# Substitutions in a nanobody against an archaeal MoaD/ThiS family protein

A loop asparagine beside a hydrophobic patch of β-strands marked the site on the target, a MoaD/ThiS family protein from a Candidatus Bathyarchaeota archaeon. All structures and outcomes here were computed, and none was tested experimentally.

Target sequence: MVMKVKIKYGGLFSELTKKEGEELILDGESLNVSQLIAKLFNTYIDLAKFFENSPTKIFEYSMIFVNNKIVNPNEMSSTRLSGDDLVMFMPVVTGG

Starting nanobody: QVQLVESGGGLVQAGGSLRLSCAASGSDFSIVYSGWYRQAPGKQRELVATINPYGKTDYADSVKGRFTISRDNAKNTVYLQMNSLKPEDTAVYYCRHIVMEDGEMKDYWGQGTQVTVSS

Here is the predicted structure of the unmutated complex.
Amino acid sequence: MVMKVKIKYGGLFSELTKKEGEELILDGESLNVSQLIAKLFNTYIDLAKFFENSPTKIFEYSMIFVNNKIVNPNEMSSTRLSGDDLVMFMPVVTGG
Amino acid sequence: QVQLVESGGGLVQAGGSLRLSCAASGSDFSIVYSGWYRQAPGKQRELVATINPYGKTDYADSVKGRFTISRDNAKNTVYLQMNSLKPEDTAVYYCRHIVMEDGEMKDYWGQGTQVTVSS
């Protein structure tokens, strides 16, 4: 069965990709979050330009989740994706 | 479903210290924002301290240098260490968590804990 990962884009990610989300079909190989971000930067030039091709700059503006679990900057390479995972890019929360 | 329980309030003399705790319980959630707020009788609820999921903190000017927010991710608990307490710190203190739960950001408030600082 082909592995499928769901992605939801909030805030700046939705703006820079022009999407609310998508499904990414993986060709039999598993990815970690760092590799997923690299694929997104290669797909969406506005996203790559804004973050200067630096995944860690994402955390200045956004949070990353896999299945409701937040992914910290130092966990991107160690967080592996599985079939039917939901990856979310959501704006950081401010207390106002 | 997430539930919040505050503890650690009480009566203390001016100059004293208290540590408030706010434990979040439930299944399959991540805390993405925590804050302490307070409300004195007849006044609006005001922000006291916040901590984001990456450890960045912010404080109201009136408590800077005296209060410290911290968290223990293993216990899903946020703390407010209150030092050098003053009578004007008297209020009901509420914790707030915003969590990622079931693919949605959800906003939870605790029931409140009374802090009374006597002169």
């Amino acid at each position: 069965m082909v592995m499928k990962v769901k992605i939801k884009y909030g805030g700046l990610f939705s703006e820079l990709t022009k999407k609310e989300g998508e499904e990414l079909i993986l060709d039999g190989e598993s990815l970690n979050v760092s590799q997923l971000i690299a694929k997104l930067f290669n797909t969406y030039i506005d996203l790559a330009k804004f973050f200067e091709n630096s995944p860690t700059k994402i955390f200045e503006y956004s949070m990353i989740f896999v299945n409701n679990k937040i992914v910290n900057p130092n966990e991107m390479s160690s967080t592996r994706l599985s079939g039917d995972d939901l990856v979310m890019f959501m704006p950081v929360v401010t207390g106002g | 479903q997430v539930q919040l329980v505050e503890s650690g309030g009480g009566l203390v003399q001016a100059g004293g210290s208290l540590r408030l705790s706010c434990a979040a319980s439930g299944s399959d959630f991540s805390i993405v924002y925590s804050g302490w707020y307070r409300q004195a009788p007849g006044k609006q609820r005001e922000l006291v301290a916040t901590i984001n999921p990456y450890g960045k903190t912010d404080y109201a000017d009136s408590v800077k240098g005296r209060f410290t927010i911290s968290r223990d991710n293993a216990k899903n608990t946020v703390y407010l260490q209150m030092n050098s307490l003053k009578p004007e710190d008297t209020a009901v203190y509420y914790c707030r968590h915003i969590v990622m739960e079931d693919g949605e950001m959800k906003d939870y408030w605790g029931q409140g804990t009374q802090v009374t600082v006597s002169s």

Numbering is sequential along each chain and follows no antibody scheme. Every substitution was made in the binder, on the running best, initially the starting nanobody.

## V32->G + Y54->R

V32 in CDR1 rested on target M63 and F65, and Y54 in CDR2 on F59, M63, I70, N72 and P73. Introduced into this binder, V32->G + Y54->R was a large setback for predicted binding. No reliable pose emerged, perhaps because both substitutions removed hydrophobic packing.

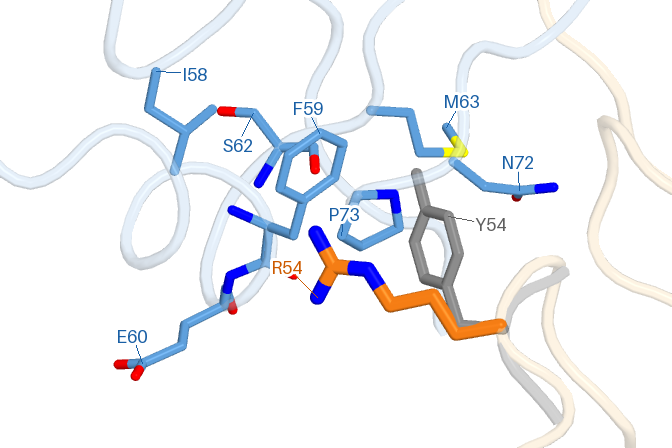
Y54->R laid onto the earlier pose near target F59, M63 and P73, with the old side chain gray, the new one orange and target residues blue. Here and below, any dashes link polar atoms that lie close in one sampled model; the text follows the consensus of the predictions, so the two can differ.

## D102->N

D102 in CDR3 only grazed target N68. Per the model, D102->N probably left recognition intact. The new residue's backbone hydrogen-bonded to N68, while binder Y54 lost target M63. The charge seemed dispensable, but the substitution was not kept.

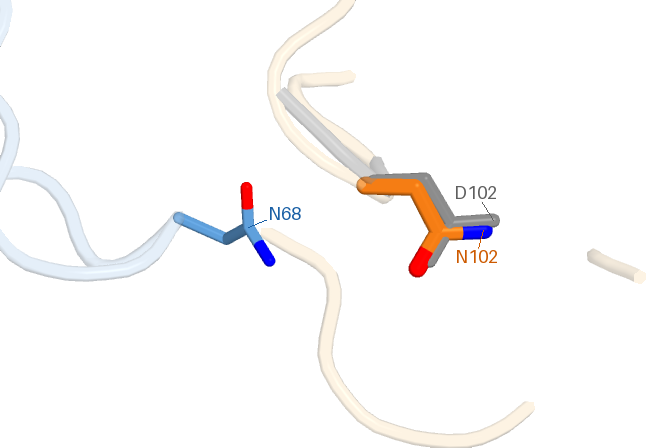
D102->N beside target N68.

## S30->Q + G103->P

S30 in CDR1 hydrogen-bonded to the target backbone at N68 and I70, and the backbone of G103 in CDR3 bonded to N68. Introducing S30->Q + G103->P sharply lowered predicted affinity. The binder could not be placed with confidence. Glutamine's length or proline's missing amide hydrogen may have disrupted those bonds.

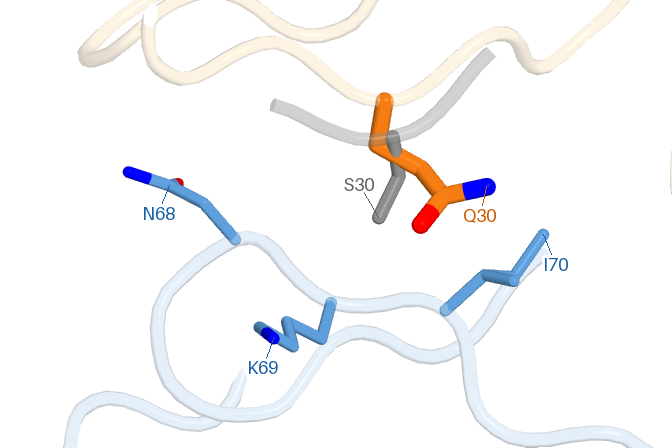
S30->Q beside target N68, K69 and I70.

## V32->W + Y54->M + M100->E

V32 and Y54 covered the patch around target M63, while M100 in CDR3 lay against F65, N68 and M88. With all three replaced, modelled binding deteriorated severely. No dependable pose formed, and crowding, a lost ring or a buried charge could each have contributed.

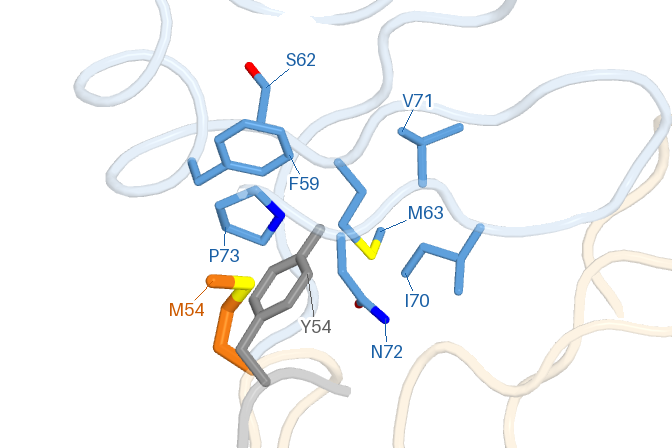
Y54->M laid onto the earlier pose near target F59, M63 and I70.

## P53->L + Y54->F

P53 in CDR2 touched target I70, as did its neighbor Y54. The P53->L + Y54->F variant was predicted to be less able to bind. L53 reached target M63 and I70, while F54 met only F59 and V92. Leucine's bulk or the missing hydroxyl may have moved the ring.

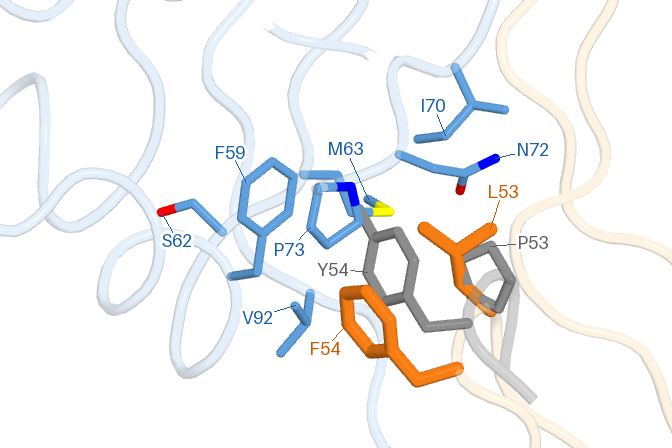
P53->L + Y54->F near target F59, M63, I70 and V92.

## Y54->E

Y54 spanned the surface between target F59 and P73. The computed outcome of Y54->E was a loss of binding. The binder adopted a different pose, with E54 forming a salt bridge to target K69 that apparently could not replace the aromatic packing.

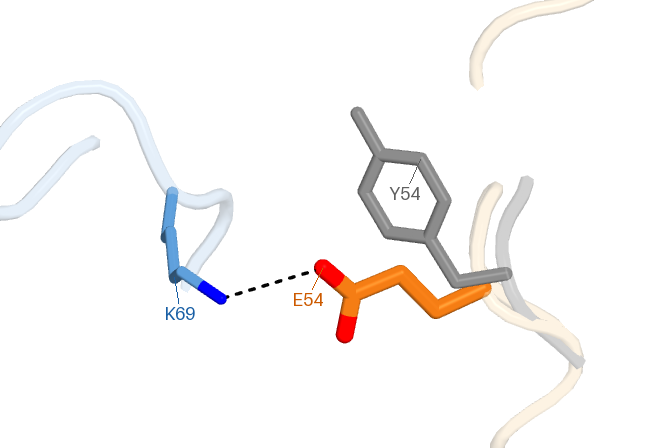
Y54->E near target K69, with the old binder laid onto the new pose.

## Y33->F + G103->R

Y33 in CDR1 lay on target V93 and G95, and G103 offered only its backbone bond to N68. Together, the substitutions were a large improvement for predicted binding, and the variant became the running best.

F33 added target T94. R103 kept the backbone bond, hydrogen-bonded to target N67 and the D84 backbone, and rested on L86. Binder D28 also engaged target N68, while Y54 lost N72. Arginine's reach offered a plausible explanation, although this trial did not separate the substitutions.

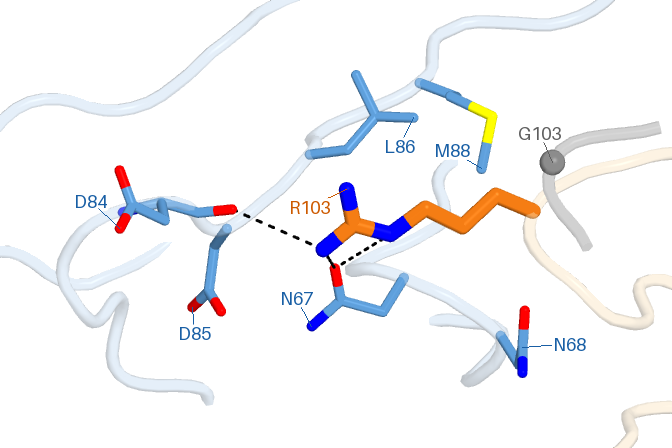
G103->R near target N67, N68, D84 and L86.

## S30->Y + Y54->W

S30 bonded to the target backbone at N68 and I70, and Y54 touched F59, M63, I70 and P73. Per the model, this pair probably impaired recognition severely. Y30 touched I70 without either hydrogen bond, and W54 traded I70 for V92. Binder D28 and D102 also lost contacts with target N68, suggesting that the added bulk unsettled the fit.

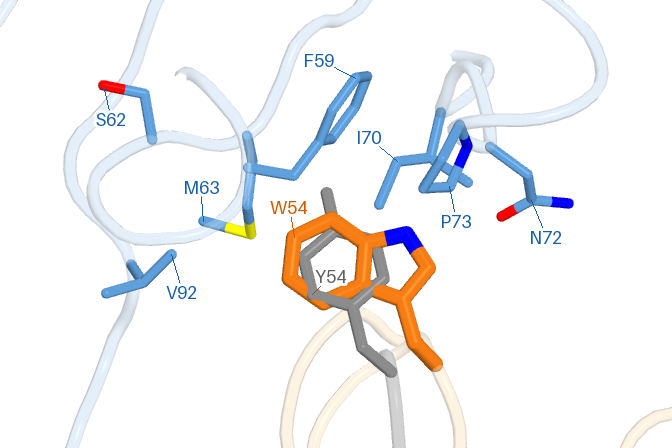
Y54->W near target F59, M63, P73 and V92.

## D28->I + F29->L + F33->M

In CDR1, D28 hydrogen-bonded to target N68, F29 brushed it, and F33 covered V93 through G95. Introducing the three substitutions lowered predicted affinity. I28 made no lasting contact, L29 remained marginal, and M33 retained only V93. Binder D102 and R103 also lost bonds to target N68 and N67, respectively, so both polar and packing losses may have mattered.

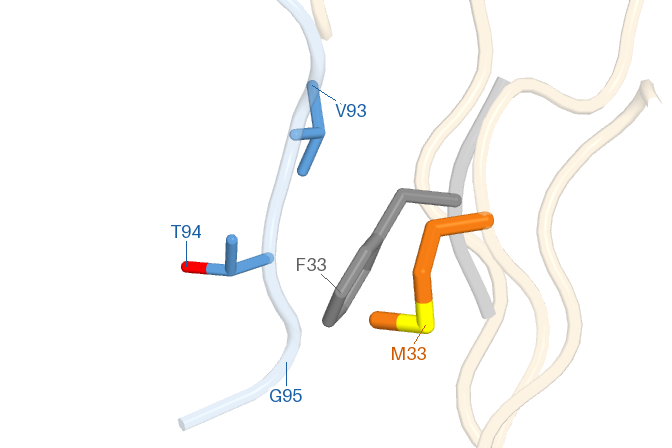
F33->M beside target V93, T94 and G95.

## P53->A

P53 sat against target M63 and I70 in the running best. With P53->A, modelled binding improved, and the substitution was carried forward. A53 scarcely reached either residue, so the contacts did not explain the gain. Relief of proline's backbone constraint was one possibility.

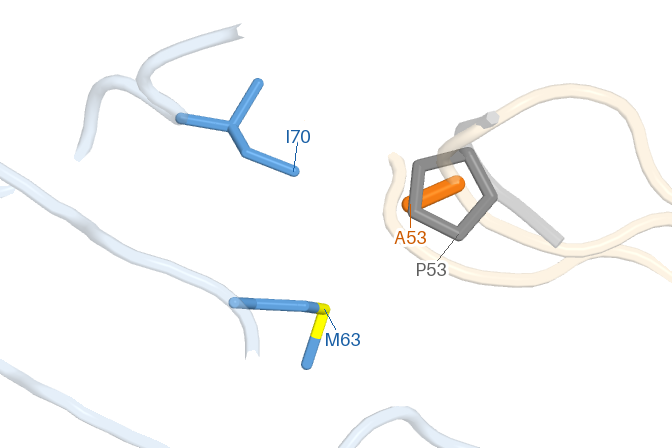
P53->A beside target M63 and I70.

## F33->Y + Y54->I

F33 covered target V93 through G95, and Y54 the patch around F59. The F33->Y + Y54->I variant was expected to be far less able to bind. The pose shifted and neither new residue held a contact, possibly because branched isoleucine could not stand in for a flat ring.

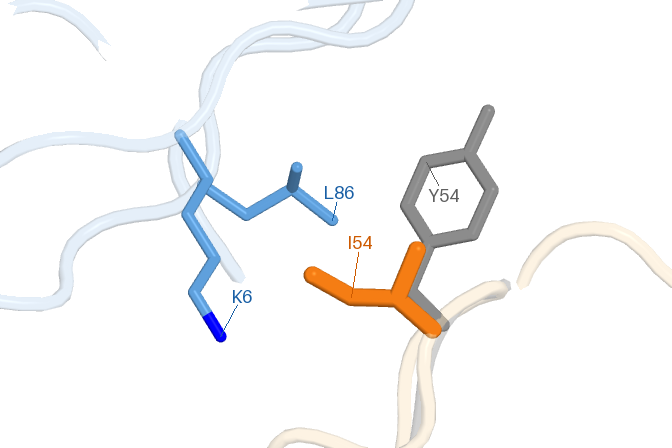
Y54->I near target K6 and L86, with the old binder laid onto the new pose.

## F33->Y

F33, lying on target V93, T94 and G95, was next replaced alone. The computed outcome was no real change in binding, and F33 stayed. Tyrosine made the same contacts, suggesting that the hydroxyl mattered little. This pointed to Y54->I as the source of the preceding loss, and to G103->R as the source of the earlier large gain.

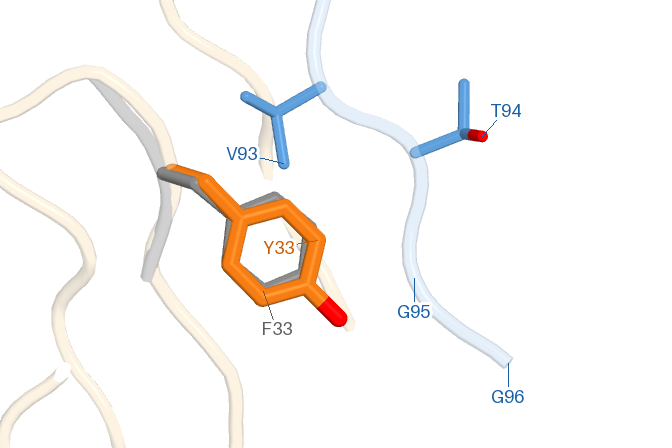
F33->Y beside target V93 through G96.

## Y54->A + R103->H

Y54 occupied the patch around target F59, while R103 engaged N67, N68, D84 and L86. Introduced together, these substitutions were a large setback for predicted binding. No trustworthy pose remained, plausibly because shorter side chains weakened separate parts of the interface at once.

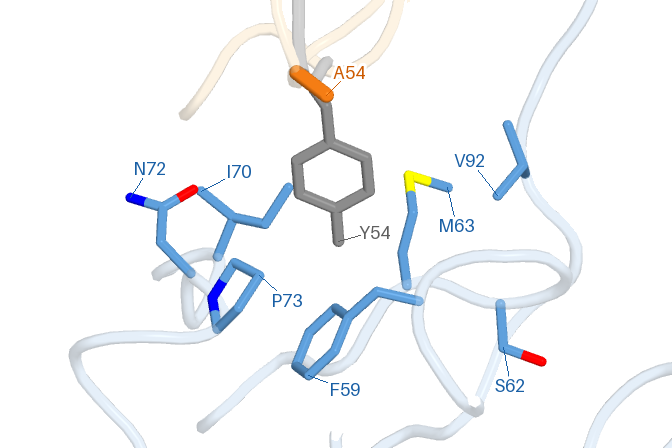
Y54->A laid onto the earlier pose near target F59, M63 and I70.

## Y54->N

Y54 touched target F59, M63, I70 and P73. Per the model, Y54->N probably impaired recognition severely. This substitution alone left the pose uncertain, suggesting that a small polar amide could not cover the hydrophobic patch.

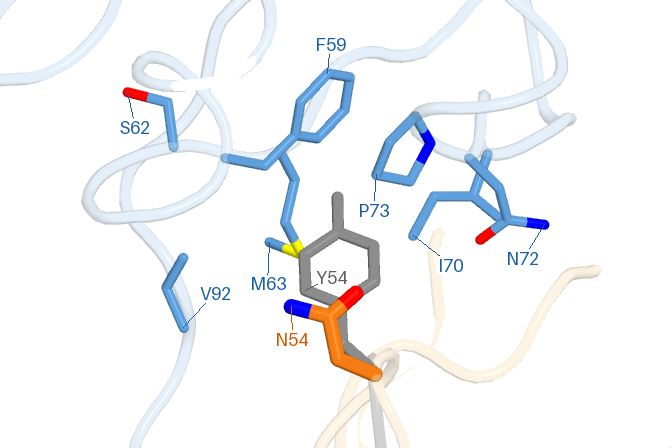
Y54->N laid onto the earlier pose near target F59, M63 and P73.

## F33->N + R103->G + K106->R

F33 lay along target V93 through G95, R103 reached N67, N68, D84 and L86, and K106 in CDR3 had no stable partner. Introducing the three substitutions lowered predicted affinity. N33 touched only V93, bonding to its backbone, G103 kept only the N68 backbone bond, and R106 stayed free. New packing by binder V32, I98 and M105 apparently did not make up for these losses.

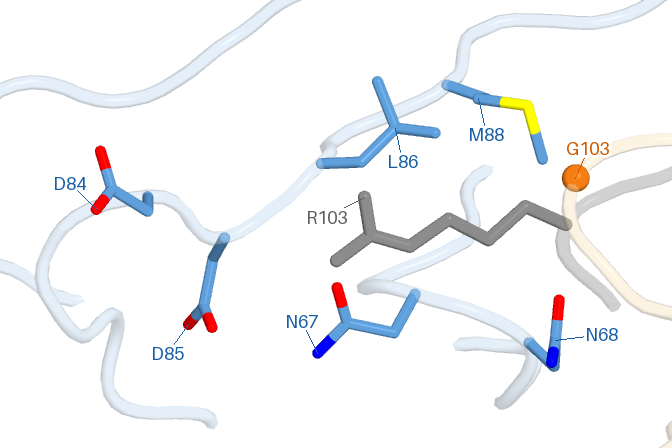
R103->G near target N67, N68, D84 and L86.

## A53->L

A53 only skimmed target M63 and I70. With A53->L, modelled binding deteriorated. Leucine pressed against both, and binder Y54 gained target S62 and V92, but Y54's packing and S30's hydrogen bond with target I70 were lost. The larger side chain may have crowded its neighbors.

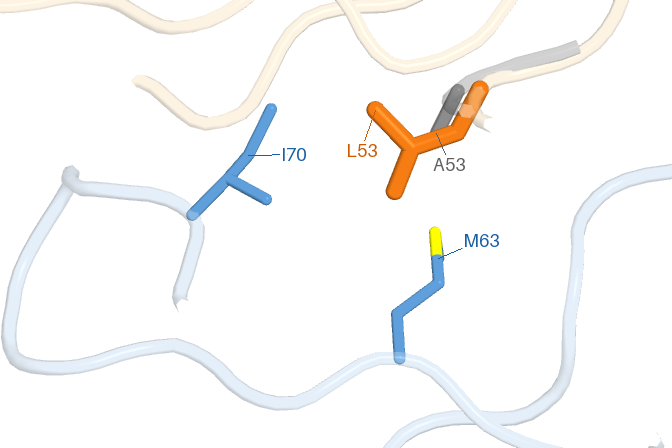
A53->L beside target M63 and I70.

## M100->L

M100 rested on target F65, N68 and M88. The M100->L variant was predicted to be less able to bind. Leucine missed M88, and binder D28 and R103 lost hydrogen bonds to target N68 and D84, respectively. Methionine's longer, unbranched chain probably fitted better.

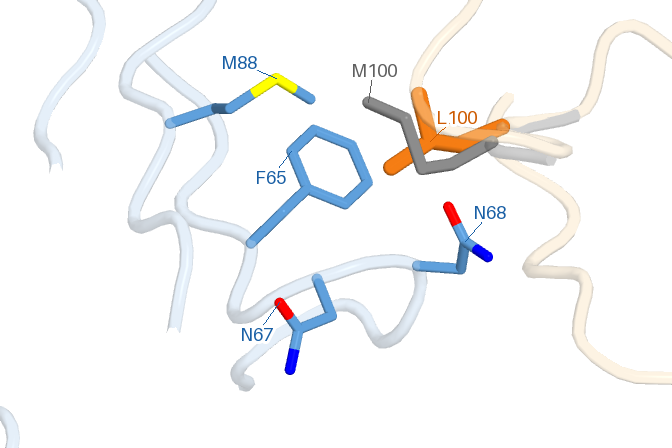
M100->L near target F65, N68 and M88.

## D28->T

D28 held target N68 through packing and both backbone and side-chain hydrogen bonds. The computed outcome of D28->T was a loss of binding. Threonine hardly met N68, suggesting that the carboxylate was the better partner for that amide.

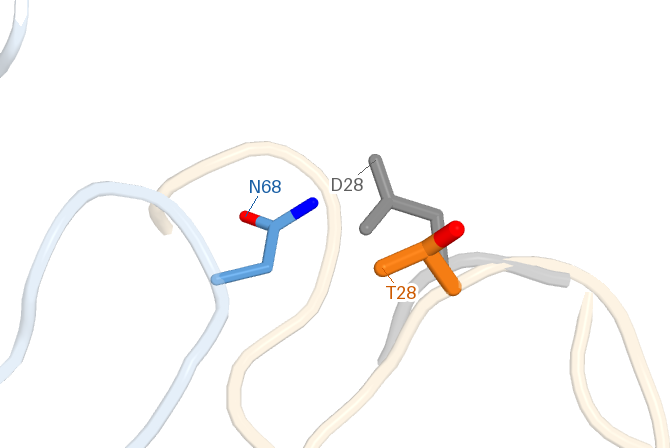
D28->T beside target N68.

## A53->V + D58->N + R103->K

A53 grazed target M63 and I70, D58 in CDR2 had no lasting contact, and R103 engaged N67, N68, D84 and L86. Together, these substitutions were an improvement for predicted binding and were kept.

V53 nestled against M63 and I70, while N58 stayed free. K103 retained packing with N67 and L86 and the backbone bond to N68, but lacked arginine's other hydrogen bonds. Binder Y54 exchanged target M63 and I70 for V92 and a bond to the S62 backbone. Valine may have filled space without disturbing binder S30, though no substitution could be credited alone.

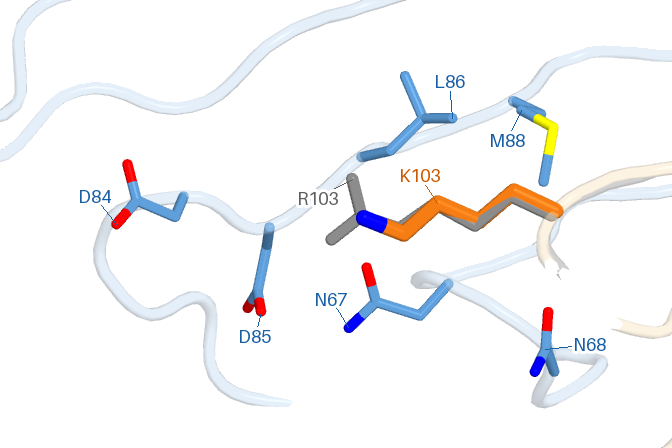
R103->K near target N67, N68, D84 and L86.

## The final design and the target's preferences

The best design overall carried Y33->F + P53->V + D58->N + G103->K. It had a confidently modelled interface and was predicted to bind far better than the starting nanobody.

Final sequence: QVQLVESGGGLVQAGGSLRLSCAASGSDFSIVFSGWYRQAPGKQRELVATINVYGKTNYADSVKGRFTISRDNAKNTVYLQMNSLKPEDTAVYYCRHIVMEDKEMKDYWGQGTQVTVSS

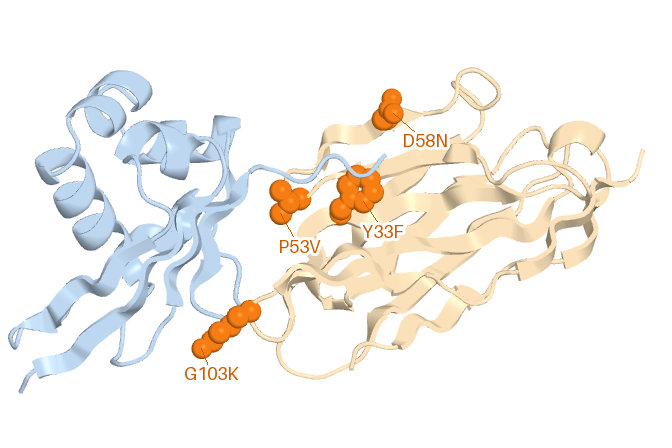
The final complex, with the target pale blue, the binder pale orange and side chains that differ from the start as orange spheres.

The predictions favored a binder that surrounded target N68 with hydrogen bonds, from D28, S30 and the backbone at positions 102 and 103. Around these they favored hydrophobic cover: Y54 on target F59, phenylalanine or tyrosine at 33 along target V93 through G95, and M100 reaching target M88. V32 covered target M63 and F65 but was never changed alone. Position 103 appeared to suit a long, basic side chain reaching target N67 and L86, and position 53 a compact alanine or valine.

The predictions disfavored leucine at 53 or 100, threonine at 28, and glutamate or asparagine at 54. Every other variant that replaced Y54, enlarged S30 or put proline at 103 also fared worse, although each carried further substitutions.